# A nanobody against a bacterial carrier domain

The surface that this nanobody covers on its target, a bacterial carrier domain-containing protein, is made of helices and their adjoining loops. One helical stretch offers polar asparagine, threonine and serine side chains. Another is largely nonpolar, with isoleucine, proline, valine and methionine, and has lysines at either end.

Target sequence: MDAALVQTTLVEVLQNIQATSELECPPLGGATKPIEELPKFDSKIWPVAIGMLGAKLGISIANDVNIFRQDDSSIALTIDEIVAKVVALVEAQAVVEPKQASAQ

Starting nanobody: QVQLQESGGGLVQAGGSLRLSCAASGFTYRPLGDGWYRQAPGKEREFVAWIFRNGNTNYADSVKGRFTISRDNAKNTVYLQMNSLKPEDTAVYYCARLTLKGGIYELYWGQGTQVTVSS

Folding the sequences together gives this model.
């Protein structure tokens, strides 16, 4: 899973949410901070956004994984930083494939 | 006041089908979307399917081609048609509704309905 695919998918998800909500969607780039720059983008919408992103990428992202903020802080992440987090989640899932689980 | 009530869960053999319903009541504003999540024992709640007000749908990869979300606006009800069920689909299924009123998102949850798929 490359970062460009993740970025394209994340941008589509965010654009779809704003369009469906009849809200503005500014140009989305790597330096964009969704929490700060998307109108009304708060923690109530994140389970929907995370669910859609995981579905389109073919991975499972738990509802409680916060990809939009820096851990243990109120600091918003840029799209580039969110993409890096998601790529790491995808790579972790690939490493823990079931073949290792048979070592019981 | 507001309520989401799931129904249609139960026990079914692998390969079978179920149709879940989520009846909404008490909402005075049209929702932005409705969806289904599920939680298996000992696991986190996970996304299953979503339908937005404009009809756009999204599915978890694990259910694509087997599950279909639909909506009946006249009955204020959202459905999940589940076909070709597998034992790994066993979970409590929760419906969810997203609203935006006065610039505030709210995400509402139902009580859940049990689906058990026997092998």

All structures and binding effects described here come from computation, not measurement. Residues are numbered sequentially along each chain, not by an antibody scheme. Target residues are always marked as such, and all others belong to the binder. Each mutant is made from and compared with the baseline, the best design up to that point.

## CDR3 and its neighbouring loops

Mutant 1. Tyr105 in CDR3 hydrogen-bonds to target Ser21 and lies against target Lys40, Lys44 and Ile45. What does Tyr105→Asp do?

Result: A large predicted loss, with no reliable placement on the target. A carboxylate might seem suited to the nearby lysines, but aspartate probably cannot replace the reach and broad surface of the ring.

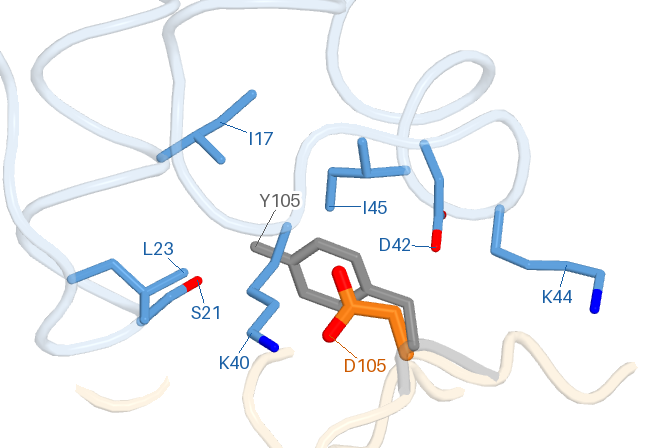
Tyr105→Asp laid onto the baseline pose, with the old side chain gray, the new one orange, and target Ser21, Lys40, Lys44, Ile45 and their neighbours blue. Only one of the repeated predictions is pictured each time, with dashes for its possible hydrogen bonds; a bond that most other predictions lack is treated as absent in the text.

Mutant 2. Arg53 in CDR2 grazes target Thr20 and Glu22, while in CDR3 Leu98 meets target Ile45 and Leu100 meets target Leu23. How does Arg53→Ser + Leu98→Asn + Leu100→Tyr fare?

Result: It underperforms badly in silico, and its pose is uncertain. Disturbing the leucines' nonpolar contacts is a plausible cause, though no single edit can be blamed.

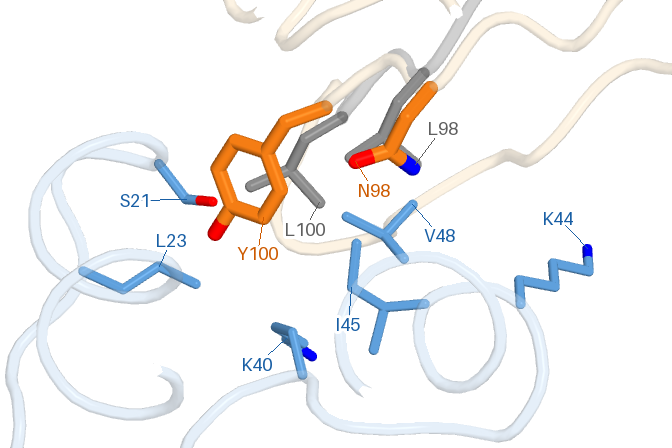
Leu98→Asn and Leu100→Tyr near target Ser21, Leu23, Ile45 and Val48.

Mutant 3. What happens when Leu98→Trp alone enlarges the side chain resting on target Ile45?

Result: The mutant is expected to be a much weaker binder. It finds no convincing pose, perhaps because the indole is too large for the space that leucine fills.

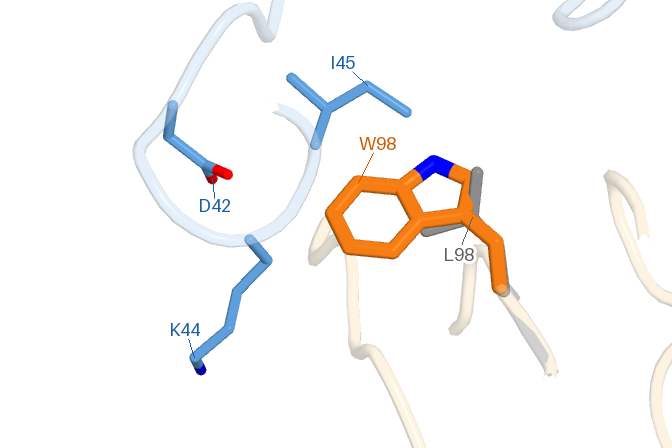
Leu98→Trp laid onto the baseline pose beside target Asp42, Lys44 and Ile45.

Mutant 4. Leu32 in CDR1 touches target Ser21, and Arg53 skims target Thr20 and Glu22. Tyr105 hydrogen-bonds to target Ser21 and contacts target Lys40, Lys44 and Ile45. What follows from Leu32→Trp + Arg53→Gln + Tyr105→Phe?

Result: A poorer predicted binder, with no dependable pose. Phenylalanine lacks tyrosine's hydroxyl and tryptophan adds bulk, so either could upset the fit around target Ser21, but their effects are not separated.

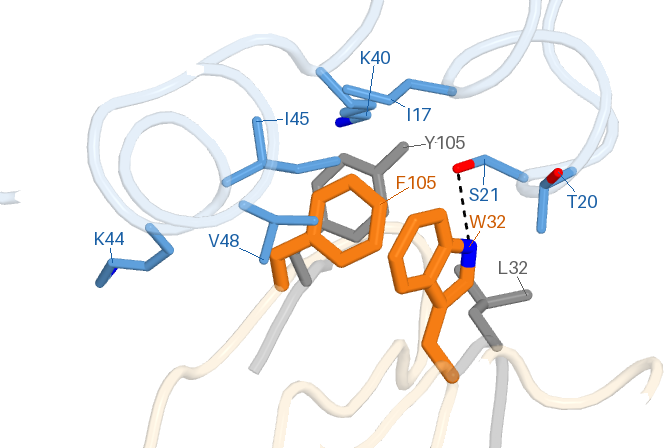
Leu32→Trp and Tyr105→Phe around target Thr20, Ser21, Lys44 and Ile45.

Mutant 5. Leu98→Asp puts a charge where leucine touches target Ile45. How does the design respond?

Result: It underperforms by a wide margin in silico and cannot be placed with confidence. The likely cost is stripping water from a carboxylate beside a nonpolar side chain.

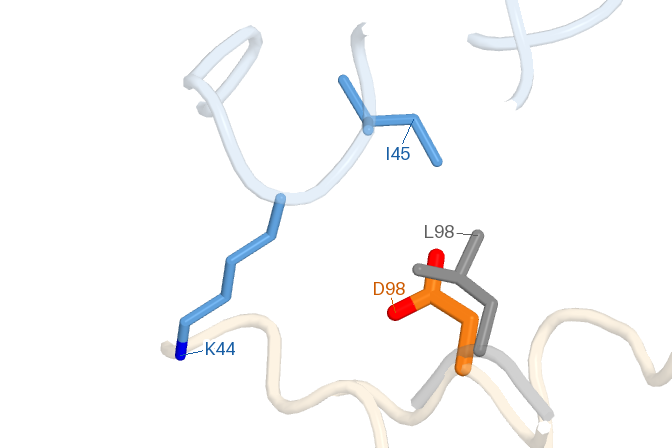
Leu98→Asp beside target Lys44 and Ile45.

## Around target Ile45 and Val48, and out along CDR3

Mutant 6. Trp50 in CDR2 leans on target Val48. What is the effect of Trp50→Val?

Result: Predicted binding is about the same, and the baseline keeps tryptophan. Valine makes no lasting contact with the target, which suggests that the indole's contact contributes little in this design.

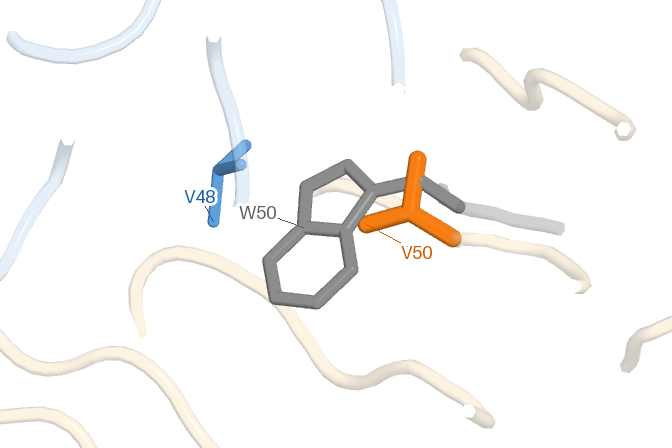
Trp50→Val beside target Val48.

Mutant 7. Leu98→Phe keeps the residue against target Ile45 nonpolar but makes it aromatic. How does it compare?

Result: The predicted loss is large, and the pose is unresolved. Taken with tryptophan and aspartate, this suggests that position 98 needs a side chain that is compact as well as nonpolar.

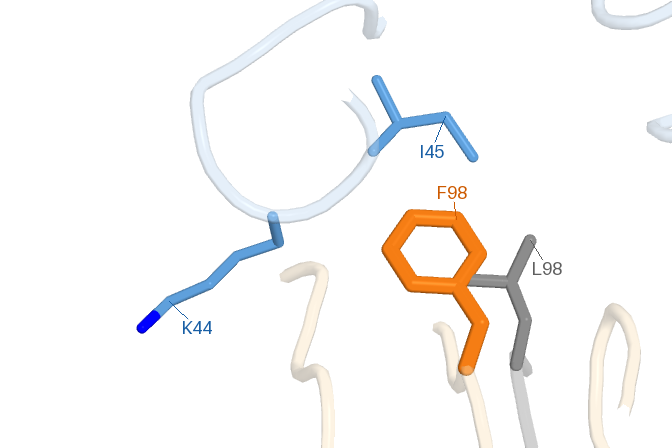
Leu98→Phe beside target Lys44 and Ile45.

Mutant 8. Gly102 in CDR3 has no persistent contact with the target. Does Gly102→Arg matter?

Result: Little changes in silico, and the edit is not kept. Arginine finds no regular partner either, so it probably faces solvent.

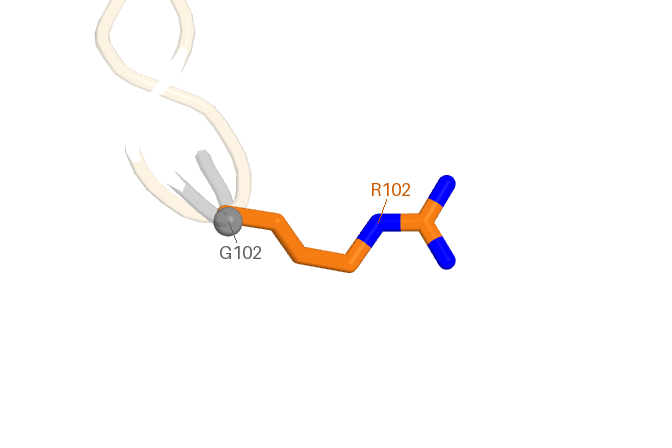
Gly102→Arg, with no target residue close enough to be drawn.

## The loops along the target's helices

Mutant 9. Asn58 in CDR2 touches target Met52. What does Asn58→Tyr bring?

Result: A large predicted gain, and this mutant becomes the baseline. Tyr58 still touches target Met52, and now also lies against target Lys56 and hydrogen-bonds to target Asn16. The ring probably suits the long, flexible methionine and lysine side chains while carrying a hydroxyl within reach of the polar helix.

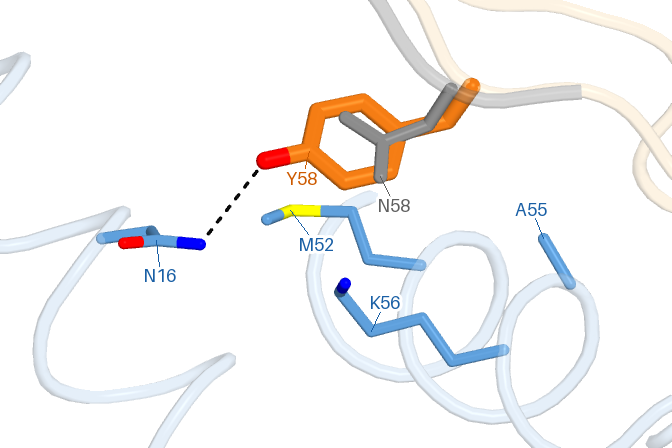
Asn58→Tyr among target Asn16, Met52, Ala55 and Lys56.

Mutant 10. With Tyr58 bonded to target Asn16 and resting on target Met52 and Lys56, what does Tyr58→Leu do?

Result: This is a far poorer predicted binder, so tyrosine stays. Leucine contacts target Met52, Ala55 and Lys56 but makes no hydrogen bond. Elsewhere, Leu100 regains target Leu23 and Phe52 loses target Val48. Nonpolar contact alone seems insufficient at position 58, although this mutant cannot distinguish the value of the ring from that of its hydroxyl.

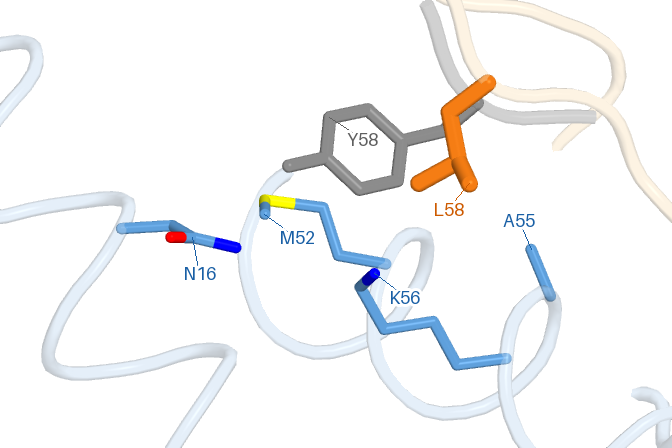
Tyr58→Leu among target Asn16, Met52, Ala55 and Lys56.

Mutant 11. Phe52 in CDR2 sits against target Thr20, Val48 and Met52. How does Phe52→Leu fare?

Result: It is roughly level with the baseline in silico and is not adopted. Leucine retains only target Met52, while Leu100 picks up target Leu23 and framework Glu44 leaves target Ala62. The phenyl ring's extra contacts appear dispensable.

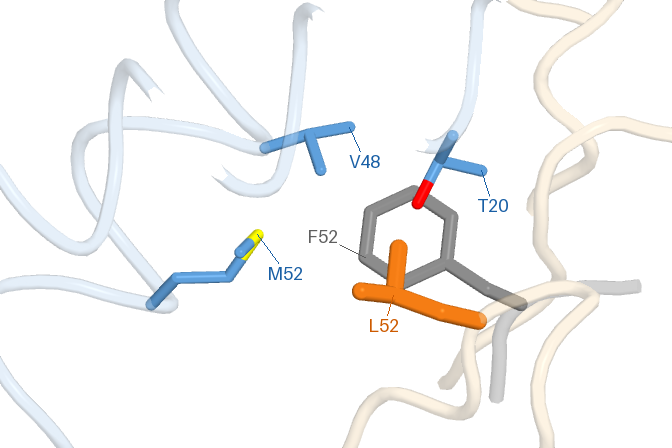
Phe52→Leu near target Thr20, Val48 and Met52.

Mutant 12. Arg53 brushes target Thr20 and Glu22. In CDR3, Gly103 just reaches target Lys40 and Leu107 rests on target Pro47. What comes of Arg53→Lys + Gly103→Ala + Leu107→Val?

Result: The combination is expected to be a much weaker binder, and no trustworthy pose emerges. Alanine may restrict a loop shape that glycine allows, or valine may fit poorly near target Pro47, but neither edit is tested alone.

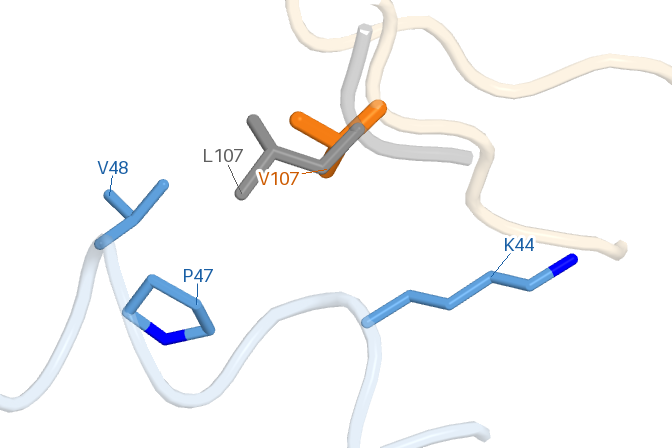
Leu107→Val near target Lys44, Pro47 and Val48.

Mutant 13. Phe52→His puts a smaller, polar ring where phenylalanine meets target Thr20, Val48 and Met52. What is the effect?

Result: It outperforms the baseline in silico and replaces it. His52 gives up target Val48, stays against target Thr20 and Met52, and hydrogen-bonds to that threonine. Nearby, Asn54 now bonds to target Asn16 and touches target Thr20, Tyr58 adds target Ala55, and Glu44 loses target Ala62. Histidine probably suits this border between polar and nonpolar surface because it offers both a flat face and hydrogen-bonding nitrogens.

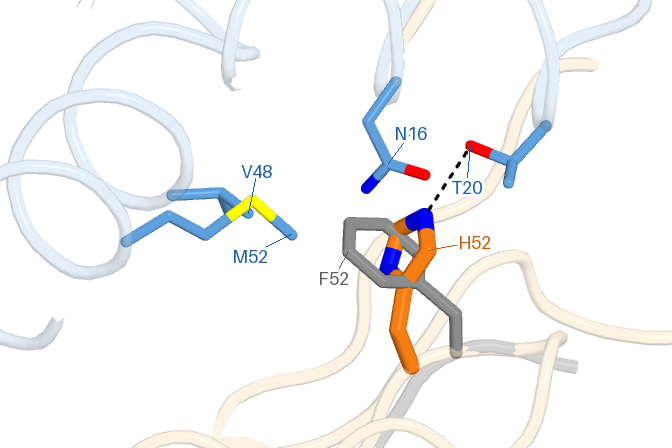
Phe52→His near target Asn16, Thr20, Val48 and Met52.

## CDR2 and CDR3 together

Mutant 14. Asn54 bonds to target Asn16 and touches target Thr20. Leu98 now contacts target Ile45 and Val48, and Leu100 contacts target Ser21. How does Asn54→Asp + Leu98→Val + Leu100→Phe compare?

Result: It is a better predicted binder, and all three edits join Tyr58 and His52 in the baseline. Asp54 preserves the asparagine's contacts, Val98 keeps only target Val48, and Phe100 spreads across target Ser21, Leu23 and Lys40. Leu32 shifts from target Ser21 to target Thr20, Tyr105 and Leu107 gain target Lys44, Leu107 leaves target Pro47, and Tyr58 loses its bond to target Asn16.

The wider coverage by Phe100 may help, and valine fits the idea of a compact, nonpolar position 98, but the credit cannot be assigned to one edit.

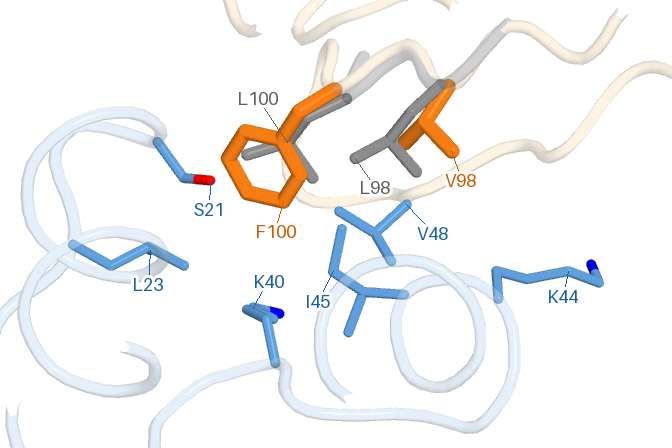
Leu98→Val and Leu100→Phe near target Ser21, Leu23, Lys40, Ile45 and Val48.

Mutant 15. His52 bonds to target Thr20 and touches target Met52, Tyr58 covers target Met52, Ala55 and Lys56, and Leu107 meets target Lys44. What does His52→Phe + Tyr58→Asn + Leu107→Phe do?

Result: A predicted loss. Phe52 contacts target Thr20, Val48 and Met52 without a hydrogen bond, Asn58 touches target Met52 and bonds to target Lys56, and Phe107 spans target Lys44 and Pro47. Among other shifts, Asp54 lets go of target Asn16 and Thr20. Undoing the earlier CDR2 edits probably outweighs any contacts gained.

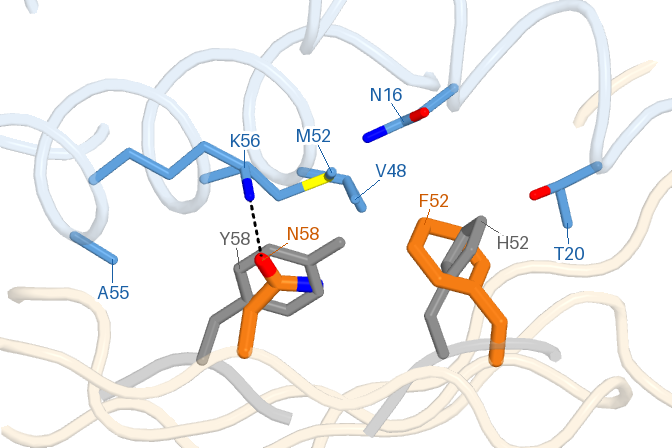
His52→Phe and Tyr58→Asn facing target Asn16, Thr20, Met52 and Lys56.

Mutant 16. His52 lies on target Thr20 and Met52, Tyr58 on target Met52, Ala55 and Lys56, and Phe100 on target Ser21, Leu23 and Lys40. What about His52→Phe + Tyr58→Asn + Phe100→Tyr?

Result: It underperforms severely in silico. Phe52 again trades the hydrogen bond for target Val48, and Asp54 again disengages. Asn58 keeps only target Met52, and Tyr100 only target Leu23. The steeper fall than in mutant 15 hints that a hydroxyl fits poorly at position 100, though the two mutants also differ at position 107.

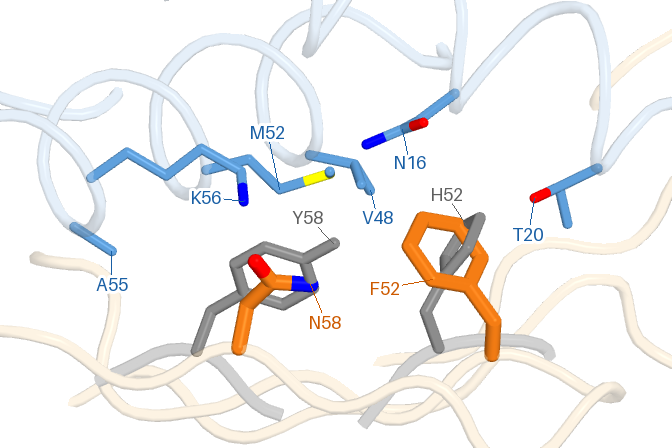
His52→Phe and Tyr58→Asn beside target Thr20, Val48, Met52 and Ala55.

## CDR2 beside target Asn16 and Thr20

Mutant 17. His52 hydrogen-bonds to target Thr20 and rests against both it and target Met52. How does another polar side chain, His52→Gln, perform?

Result: The mutant is expected to be a weaker binder. Glutamine bonds to target Asn16 but loses the ring's contacts. Arg53 loses a bond to the backbone of target Thr20, and Asp54 parts from target Asn16 and Thr20, although Leu32 regains target Ser21 and Val98 reaches target Ile45. Polarity alone seems not to be enough, and histidine's rigid shape may help position the surrounding loop.

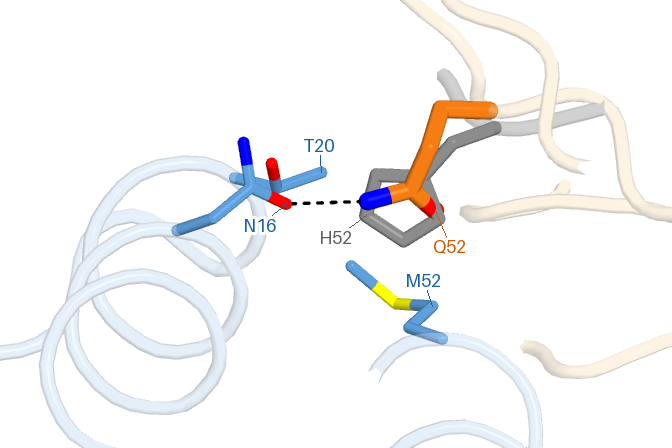
His52→Gln near target Asn16, Thr20 and Met52.

Mutant 18. Asn56 has no stable target contact. It lies between His52, on target Thr20 and Met52, and Tyr58, on target Met52, Ala55 and Lys56. What follows from His52→Phe + Asn56→Thr + Tyr58→Asn?

Result: A poorer predicted binder. Thr56 finds no lasting partner, Phe52 meets target Thr20, Val48 and Met52, and Asn58 touches only target Met52. Asp54 once more loses its contacts. The reversions at positions 52 and 58 are the likely cause, since every mutant carrying both underperforms in silico.

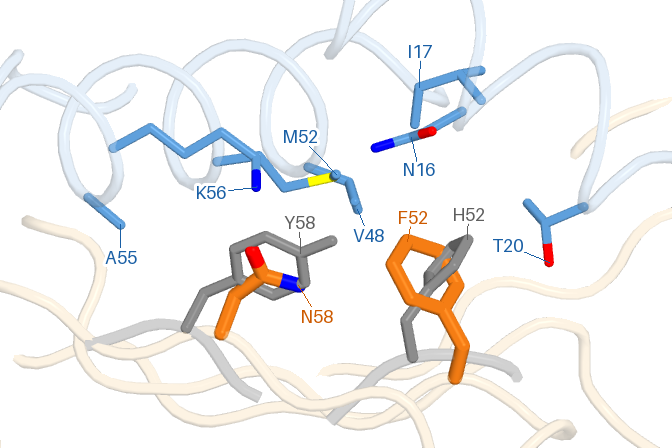
His52→Phe and Tyr58→Asn among target Asn16, Ile17, Thr20, Met52 and Lys56.

Mutant 19. Arg53 hydrogen-bonds to the backbone of target Thr20. What does Arg53→Lys do by itself?

Result: Predicted binding is essentially unchanged, and arginine stays. Lysine keeps the bond and also leans on target Thr20, so either basic residue appears to serve. This points toward the CDR3 edits as the source of the predicted loss in mutant 12, although the baseline there is different.

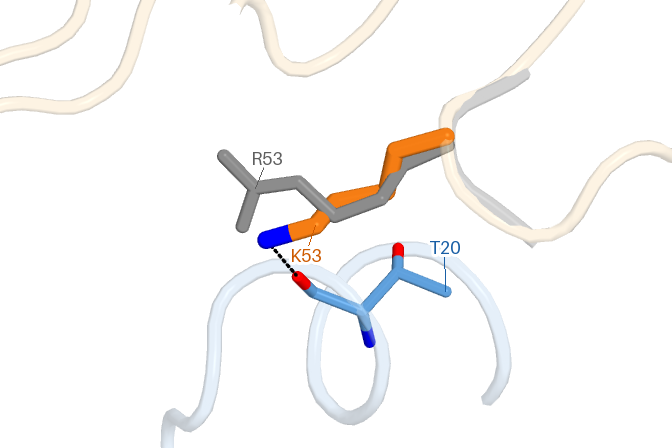
Arg53→Lys beside target Thr20.

## The whole interface

The best design is mutant 14, which differs from the start by Phe52→His + Asn54→Asp + Asn58→Tyr + Leu98→Val + Leu100→Phe. It is expected to be a much stronger binder than the starting nanobody, and its interface is modelled with confidence.

Final sequence: QVQLQESGGGLVQAGGSLRLSCAASGFTYRPLGDGWYRQAPGKEREFVAWIHRDGNTYYADSVKGRFTISRDNAKNTVYLQMNSLKPEDTAVYYCARVTFKGGIYELYWGQGTQVTVSS

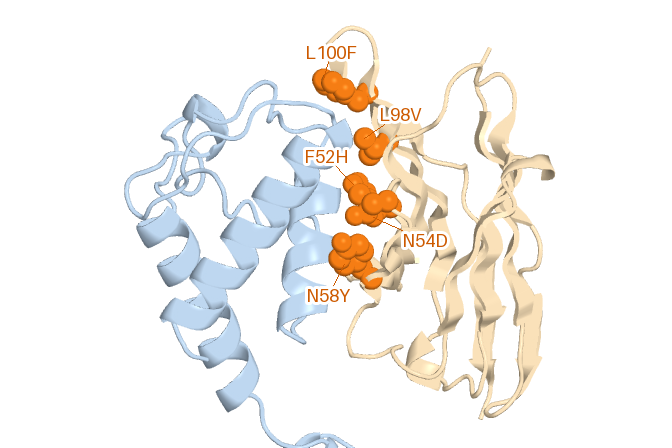
The whole final complex, with the target pale blue, the binder pale orange and the side chains that differ from the start as orange spheres.

The framework also takes part, though no edit tests it. Tyr37 hydrogen-bonds to the backbone of target Pro47, Arg45 to that of target Asn63 and Lys64 to that of target Ala55, while Phe47 covers target Gly51.

In CDR2, the predictions favor rings that carry polar groups: tyrosine at position 58 over target Met52, Ala55 and Lys56, and histidine at position 52 bonded to target Thr20. Single edits support both. Position 53 accepts arginine or lysine, and either asparagine or aspartate at position 54 can reach target Asn16.

In CDR3, they favor a compact aliphatic residue at position 98 near target Ile45 and Val48, and keeping Tyr105 between target Ser21 and the target's lysines. Phenylalanine at position 100 is supported only as part of a combination. Valine at position 50 and arginine at position 102 make little predicted difference. The choices the predictions argue against are aromatic bulk or aspartate at position 98, aspartate at 105, leucine or asparagine at 58, and glutamine in place of His52.